The starting design is a nanobody modelled against the ribosomal maturation protein DarP from Shewanella sp., where it sits on a mostly helical patch. All structures and outcomes here are computed, and none has been checked by experiment.

Target sequence: MKIVGDSEHFKQPYDSDEEYVSKTEDKRDCEAAQKVGMELVSLSKTQLDKIELDEHLYDSIQQAHKIKPKTEAYRRHMQYIGKLMRHVDVEPIKAALAVVLNKNSNETAKLQIFEKMRERLLSQGDSEIQTLVEHYPQLDRQKLRTLVRQATKELAKGPESKSSKELFKYLRSEIQD

Starting nanobody: QLQLVESGGGLVQPGGSLRLSCEASGSTSSILIMAWYRQAPGKQRELVAWINGQDDTEYADSVKGRFTISRDNAKNTVYLQMNSLRPEDTAIYYCAAQTIRGGRFSHHWGKGTPVTVSS

A model of the two together, with the target as the first chain:
């Protein structure tokens, strides 16, 4: 059974299979996704072409340019784009938007790169350590292993981890050009 | 939203065995660590065991050799096999998950499943 928010508020003309989500979480996710979609629609074709999107999403964004703004058809299409955005990883798209729009391009984009490296290290362990050392030989394999193991133990006990913060700082200090 | 549902608790005699299960649903891709905690009446909640996606595990000293944590990735399920149970193992057992999303670490809890070890 499909329990994706109030269907009249979020539904497009086409039904799709969706996982159950809480009403409050669904509304917040829809609003956030719709904002990213609106930014993508606002881009010029040249700007949009610099962002990697699957073909269906790209075509839907281009179709929005053919619909007169401030009409019910435009509103429904923008809601459809928002729905599509809920089924993709929006974080790479947000990062690319920041670069294209020159928003927070220096500090925030670089921080997100290192946050993602840390996430992969914590989730994948030794296989990610091997990958990073191959690409960045200046990284110390044993130090990475020690920090990842210590952070894992700390995170098992609660949401705070000094070693996770040290891991982030280490990556940033060694990989920075 | 991440949901954790425990099962398998109950009443058992000393020396007996129980197997607890915890099924995770929702935003499971962000899970780094699954863990079992327990809280006996009048005591602080304590970590019993944890497992990560690399099958690394650690156990509290009080349960080493008697309890085994394991996981089934296909079902997003974690198990706690409890053997040689003692009255001091009586507690509410909680499943927990530690997640990361967007650089934020979070700790999520199940509702708990009671385990009583008594003659």

Numbering runs sequentially along each chain, not by an antibody scheme. In the binder's CDR1 loop, L32 rests on target L122 and S123. In CDR2, W50 covers target T152, K153 and A156, while framework Y37 hydrogen-bonds to the backbone of that same alanine. CDR3 reaches target R118, E119 and L155. Each variant makes one replacement in the parent sequence, the best design so far.

Binder I33, in CDR1, touches target T152, L155 and A156. Is predicted binding lost with I to V at position 33?

Result: No, it improves, and this becomes the parent sequence. Valine keeps target L155 and A156, and the binder shifts: its N52 hydrogen-bonds to target T152 and its D56 pairs with target R149, while its W50 and Q54 lose some contacts. The gain may come from this reseating.

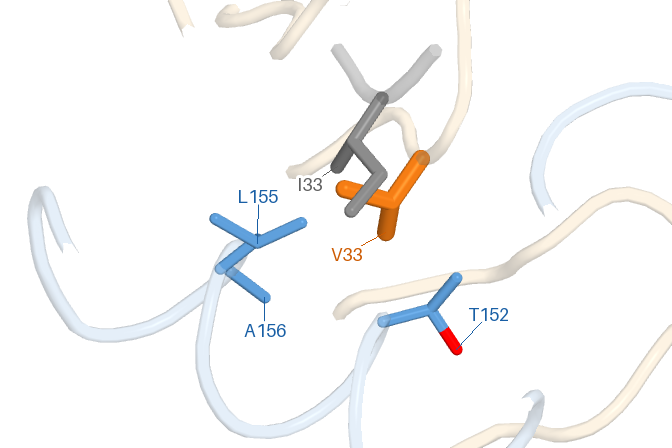
I to V at position 33, with the old side chain gray, the new one orange and target T152, L155 and A156 blue. These views use one predicted model apiece and draw its polar contacts as dashes; the description keeps to bonds found in a majority of the models.

Binder V33 now lies against target L155 and A156. What is V to L at position 33 likely to do to binding?

Result: Likely nothing, so valine stays. Leucine touches target T152 and A156. Since it is as large as isoleucine, size alone seems not to explain valine's earlier advantage.

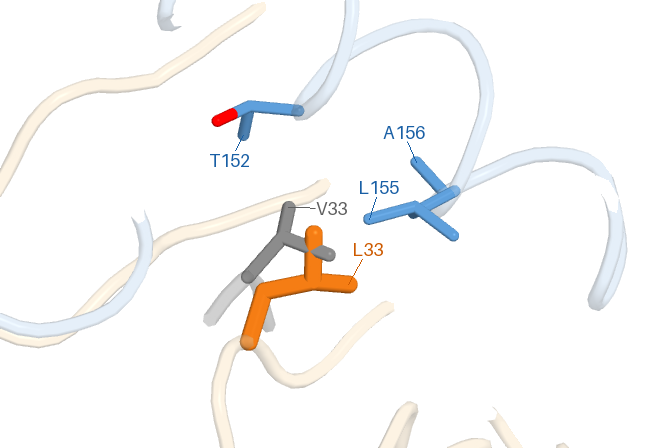
V to L at position 33, beside target T152, L155 and A156.

The backbone of binder G103, in CDR3, hydrogen-bonds to target E119. If we introduce G to Y at position 103, should we expect improvement?

Result: No, expect a steep decline. The binder has no reliable placement, perhaps because the loop needs glycine's flexibility or small size.

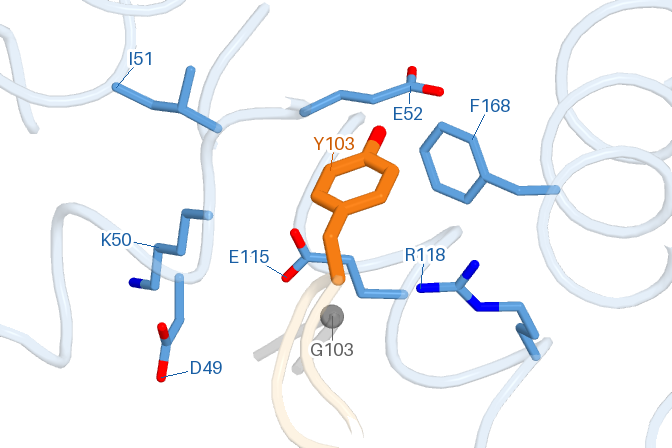
G to Y at position 103, with the binders overlaid, near target E52, E115, R118 and F168.

Binder G53, in CDR2, only grazes target S123. Does G to Y at position 53 make a weaker binder?

Result: Yes, it is predicted to be weaker. Tyrosine lies against target S123 and Q124, but binder V33 leaves target L155. The ring may gain its contacts at the expense of a more useful hydrophobic one.

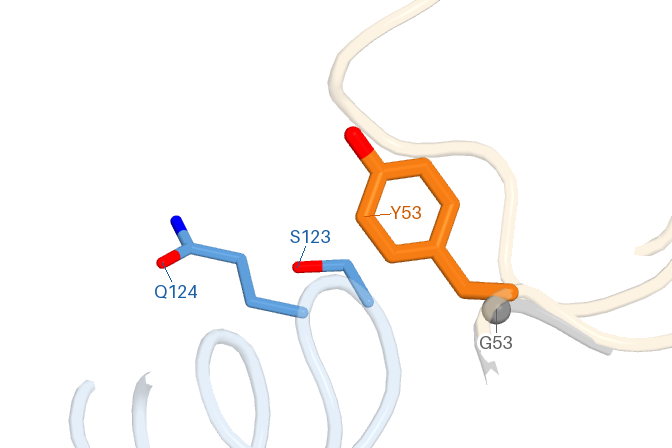
G to Y at position 53, beside target S123 and Q124.

Binder D56, in CDR2, forms a salt bridge with target R149. Is binding lost with D to N at position 56?

Result: Yes, predicted binding declines. Asparagine holds no lasting contact, and other contacts rearrange. Because it is similar in shape to aspartate, the missing charge is the likely cause.

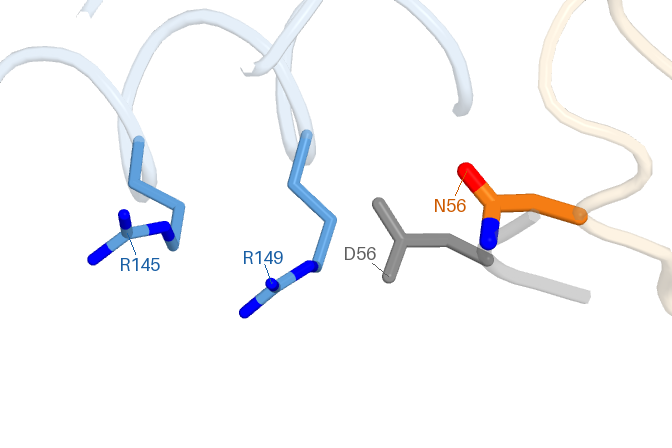
D to N at position 56, with target R145 and R149.

Binder I100, in CDR3, leans on target E119. What is I to H at position 100 likely to do to binding?

Result: Likely diminish it, and the binder's placement becomes uncertain. A polar ring may fit against the glutamate's carbon stem less well than an aliphatic side chain.

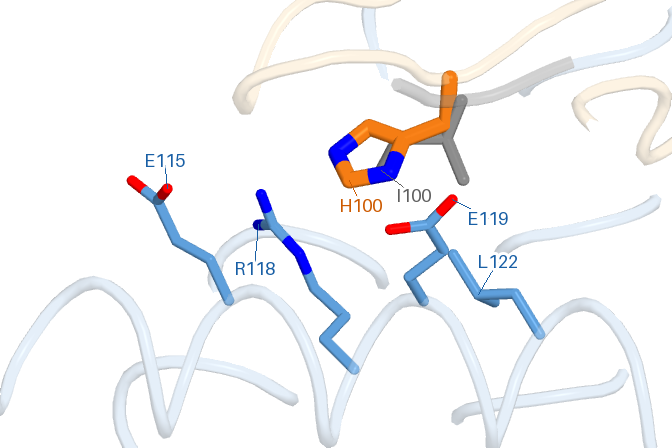
I to H at position 100, with target E115, R118, E119 and L122.

Binder Q98, in CDR3, rests against target L155. If we introduce Q to L at position 98, should the binder improve?

Result: No, expect a large decline, with no dependable bound arrangement. Although its neighbour is hydrophobic, this position may need glutamine's slender shape or polar tip.

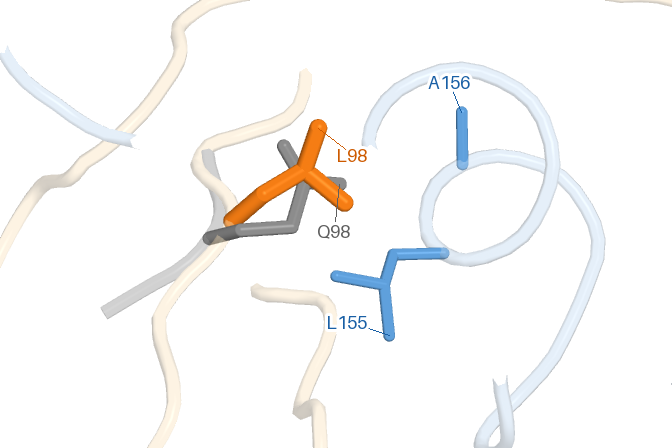
Q to L at position 98, with the binders overlaid, near target L155 and A156.

Binder N52, in CDR2, touches and hydrogen-bonds to target T152. Might N to L at position 52 weaken binding?

Result: Yes, predicted binding is much weaker, and no convincing complex emerges. Leucine has a similar outline but cannot make side-chain hydrogen bonds, which suggests that polarity matters here.

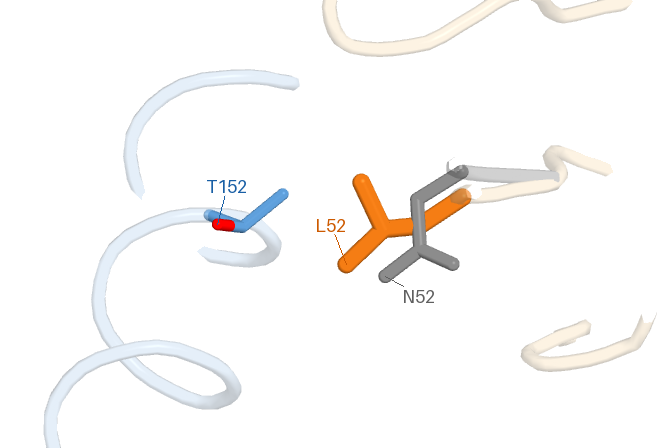
N to L at position 52, with the binders overlaid, near target T152.

Binder F105, in CDR3, nestles among target L122, L155 and S164. Is binding lost with F to M at position 105?

Result: Yes, modelled binding falls sharply, and the binder cannot be placed with confidence. Flexible methionine probably cannot reproduce the broad, rigid surface that the ring offers the two leucines.

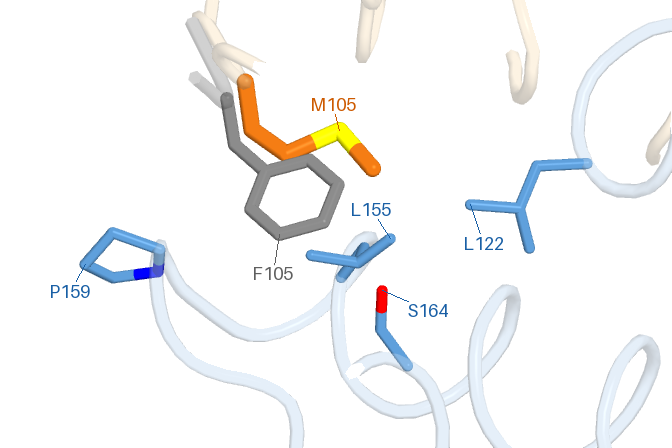
F to M at position 105, with target L122, L155, P159 and S164.

Binder Q54, in CDR2, touches target G125 and hydrogen-bonds to target D126. What is Q to K at position 54 likely to do to binding?

Result: Likely diminish it greatly. Lysine might seem a natural partner for aspartate, yet no trustworthy pose results. Repulsion from nearby target R145 and R149 is one possibility.

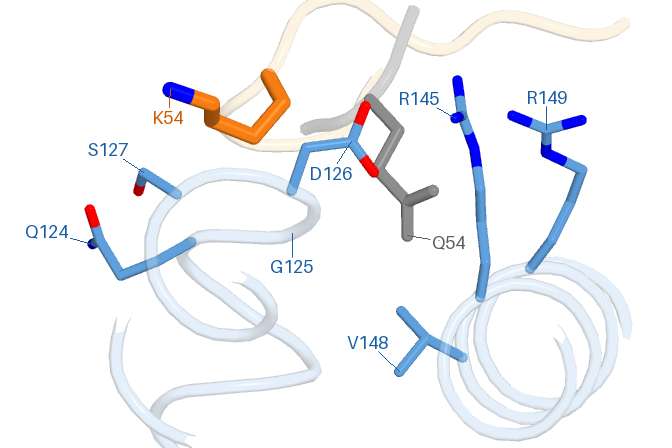
Q to K at position 54, with target G125, D126, R145 and R149.

Binder I31, in CDR1, just brushes target S123. Should we expect improvement from I to Y at position 31?

Result: No, expect a decline. Tyrosine only skims target L122 and S123, while binder V33 loses target L155. As at position 53, bulk at the rim may disturb more central packing.

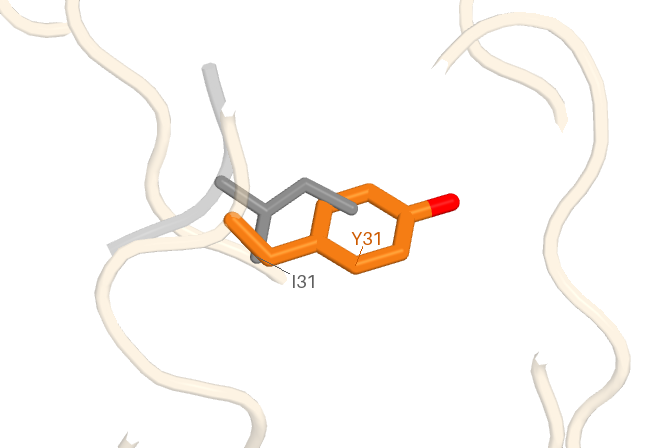
I to Y at position 31, with no target residue near enough to draw.

Binder E58, in CDR2, lies along target K153 and forms a salt bridge with it. Would E to D at position 58 make a weaker binder?

Result: Yes, it is predicted to be far weaker, with its position unresolved. Aspartate keeps the charge but is one carbon shorter, so reach probably matters.

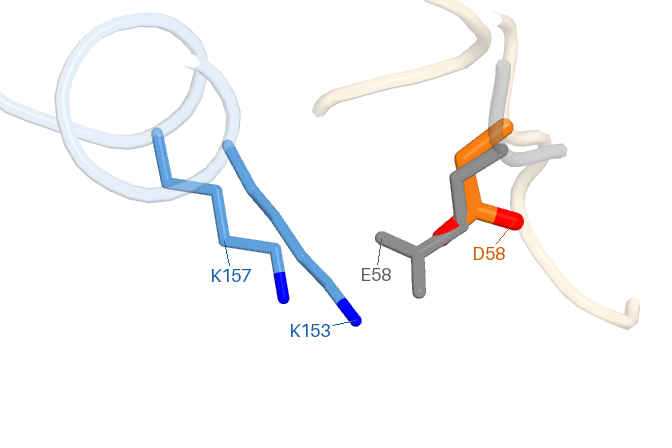
E to D at position 58, with target K153 and K157.

Binder I100 still contacts target E119. Is binding lost with I to V at position 100?

Result: No, predicted binding is preserved, and the parent sequence stays as it is. Valine keeps the contact, while binder Q54 gains a hydrogen bond to the target Q124 backbone and binder F105 reaches target R118. The smaller aliphatic group appears sufficient.

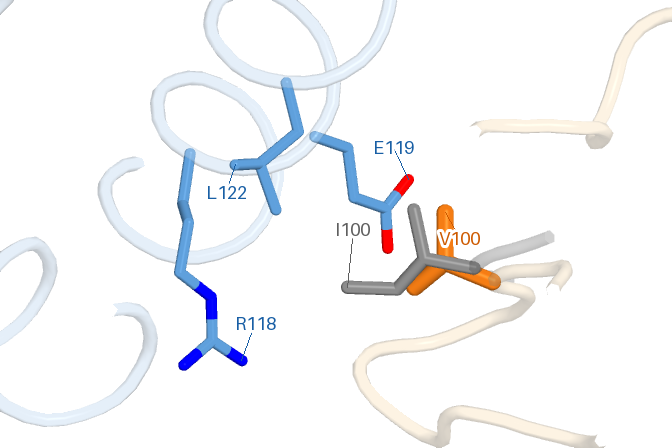
I to V at position 100, with target R118, E119 and L122.

Binder Q98 still adjoins target L155. What is Q to Y at position 98 likely to do to binding?

Result: Likely reduce it severely, leaving no credible docked structure. Neither leucine nor tyrosine stands in for glutamine, which points to a need for its flexible, amide-tipped side chain.

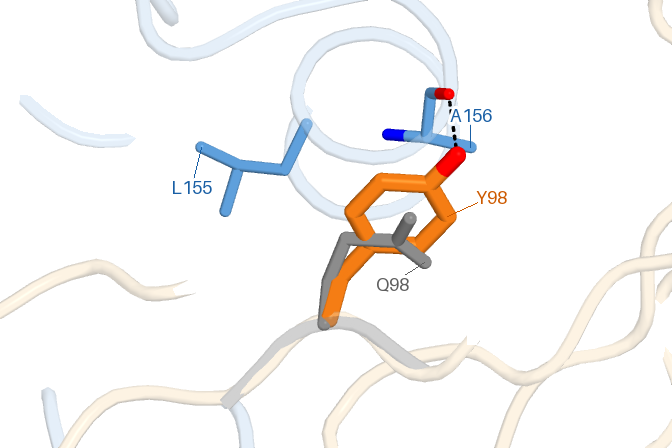
Q to Y at position 98, with the binders overlaid, near target L155 and A156.

Binder H107, in CDR3, hydrogen-bonds to the backbone of target L155. If we introduce H to M at position 107, should the binder improve?

Result: Yes, improvement is expected, and this becomes the parent sequence. Methionine settles against target K157 and G158, where its flexible chain may follow the helix end more closely. Binder W50 and Q54 recover their starting contacts, while binder N52 loses its hydrogen bond and binder D56 its salt bridge.

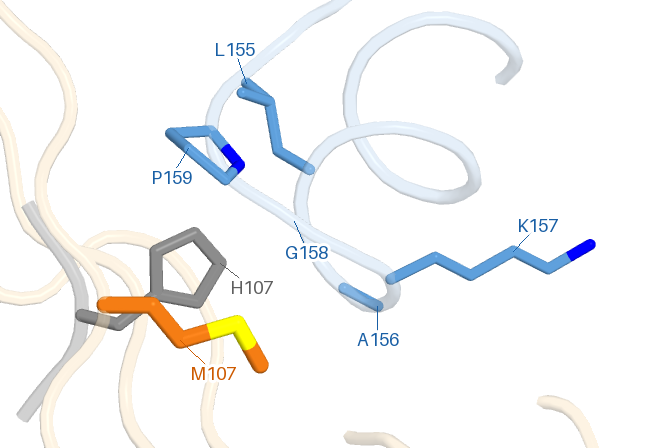
H to M at position 107, beside target L155 through P159.

Binder M107 now lies over target K157 and G158. Does M to Q at position 107 weaken binding?

Result: Yes, computed binding is weaker. Glutamine makes only glancing contact with target A156 and G158, and the CDR2 contacts rearrange. The two side chains are similar in length, so methionine's nonpolar character probably helps.

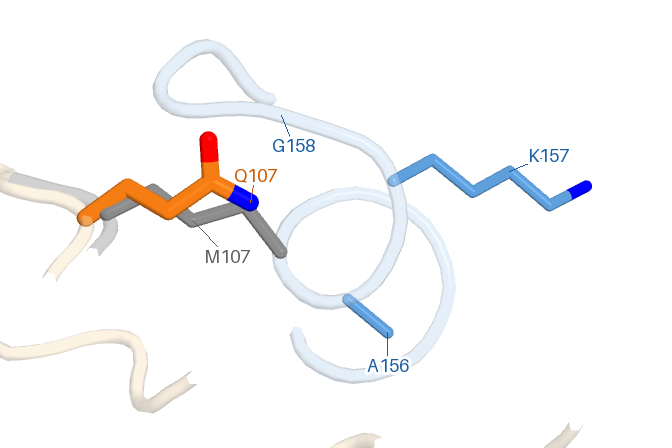
M to Q at position 107, with target A156, K157 and G158.

In the parent sequence, which now carries M107, binder I100 touches target E119. Is binding lost with I to V at position 100 in this setting?

Result: No, predicted binding improves, and valine is carried forward. It touches the same glutamate, and the contacts do not explain the gain. The same replacement is neutral alongside binder H107, so its value appears to depend on context.

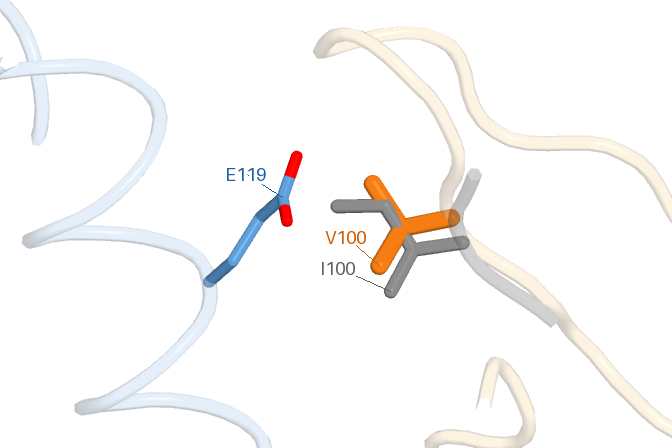
I to V at position 100, beside target E119.

The backbone of binder G103 now hydrogen-bonds to target R118. What is G to T at position 103 likely to do to binding?

Result: Likely diminish it greatly. Threonine touches target E115, but the backbone bond disappears and binder M107 leaves target G158. New polar contacts from CDR2 do not compensate. As with tyrosine, adding a side chain may distort the loop.

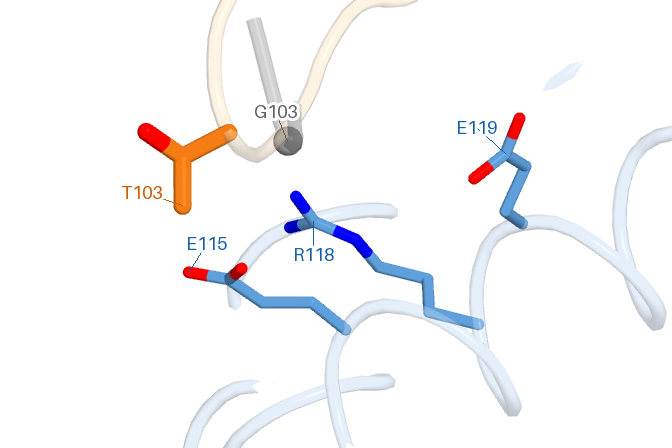
G to T at position 103, with target E115, R118 and E119.

The best design combines I to V at position 33, I to V at position 100 and H to M at position 107. It is predicted to be far better than the start, though confidence in its modelled interface is moderate.

Final nanobody: QLQLVESGGGLVQPGGSLRLSCEASGSTSSILVMAWYRQAPGKQRELVAWINGQDDTEYADSVKGRFTISRDNAKNTVYLQMNSLRPEDTAIYYCAAQTVRGGRFSMHWGKGTPVTVSS

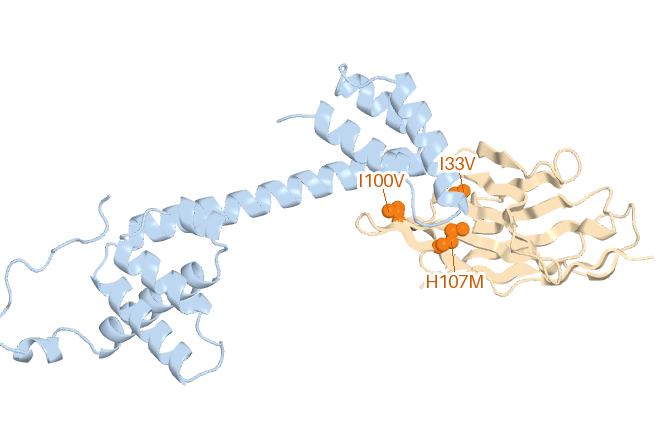
The final complex, with the target pale blue, the binder pale orange and the changed side chains V33, V100 and M107 as orange spheres.

What does this target want from a binder? The predictions favor hydrophobic cover over target L122 and the stretch from T152 to P159. On the binder, that means aromatic F105, valine or leucine at 33 and methionine at 107, supported by L32, Y37, L47 and W50, which no variant probes. A small aliphatic residue at binder position 100 suits target E119.

Around this core, the predictions favor the binder amides N52, Q54 and Q98, the last of which hydrogen-bonds to the backbone of target L155 and G158 in the final model. They favor a full-length glutamate at 58 to reach target K153, and aspartate over asparagine at 56, although that salt bridge is absent from the final interface. They argue against replacing glycine at 103, adding bulky rings at 31 or 53, putting lysine at 54, or trading the amides at 52 and 98 for hydrophobic side chains.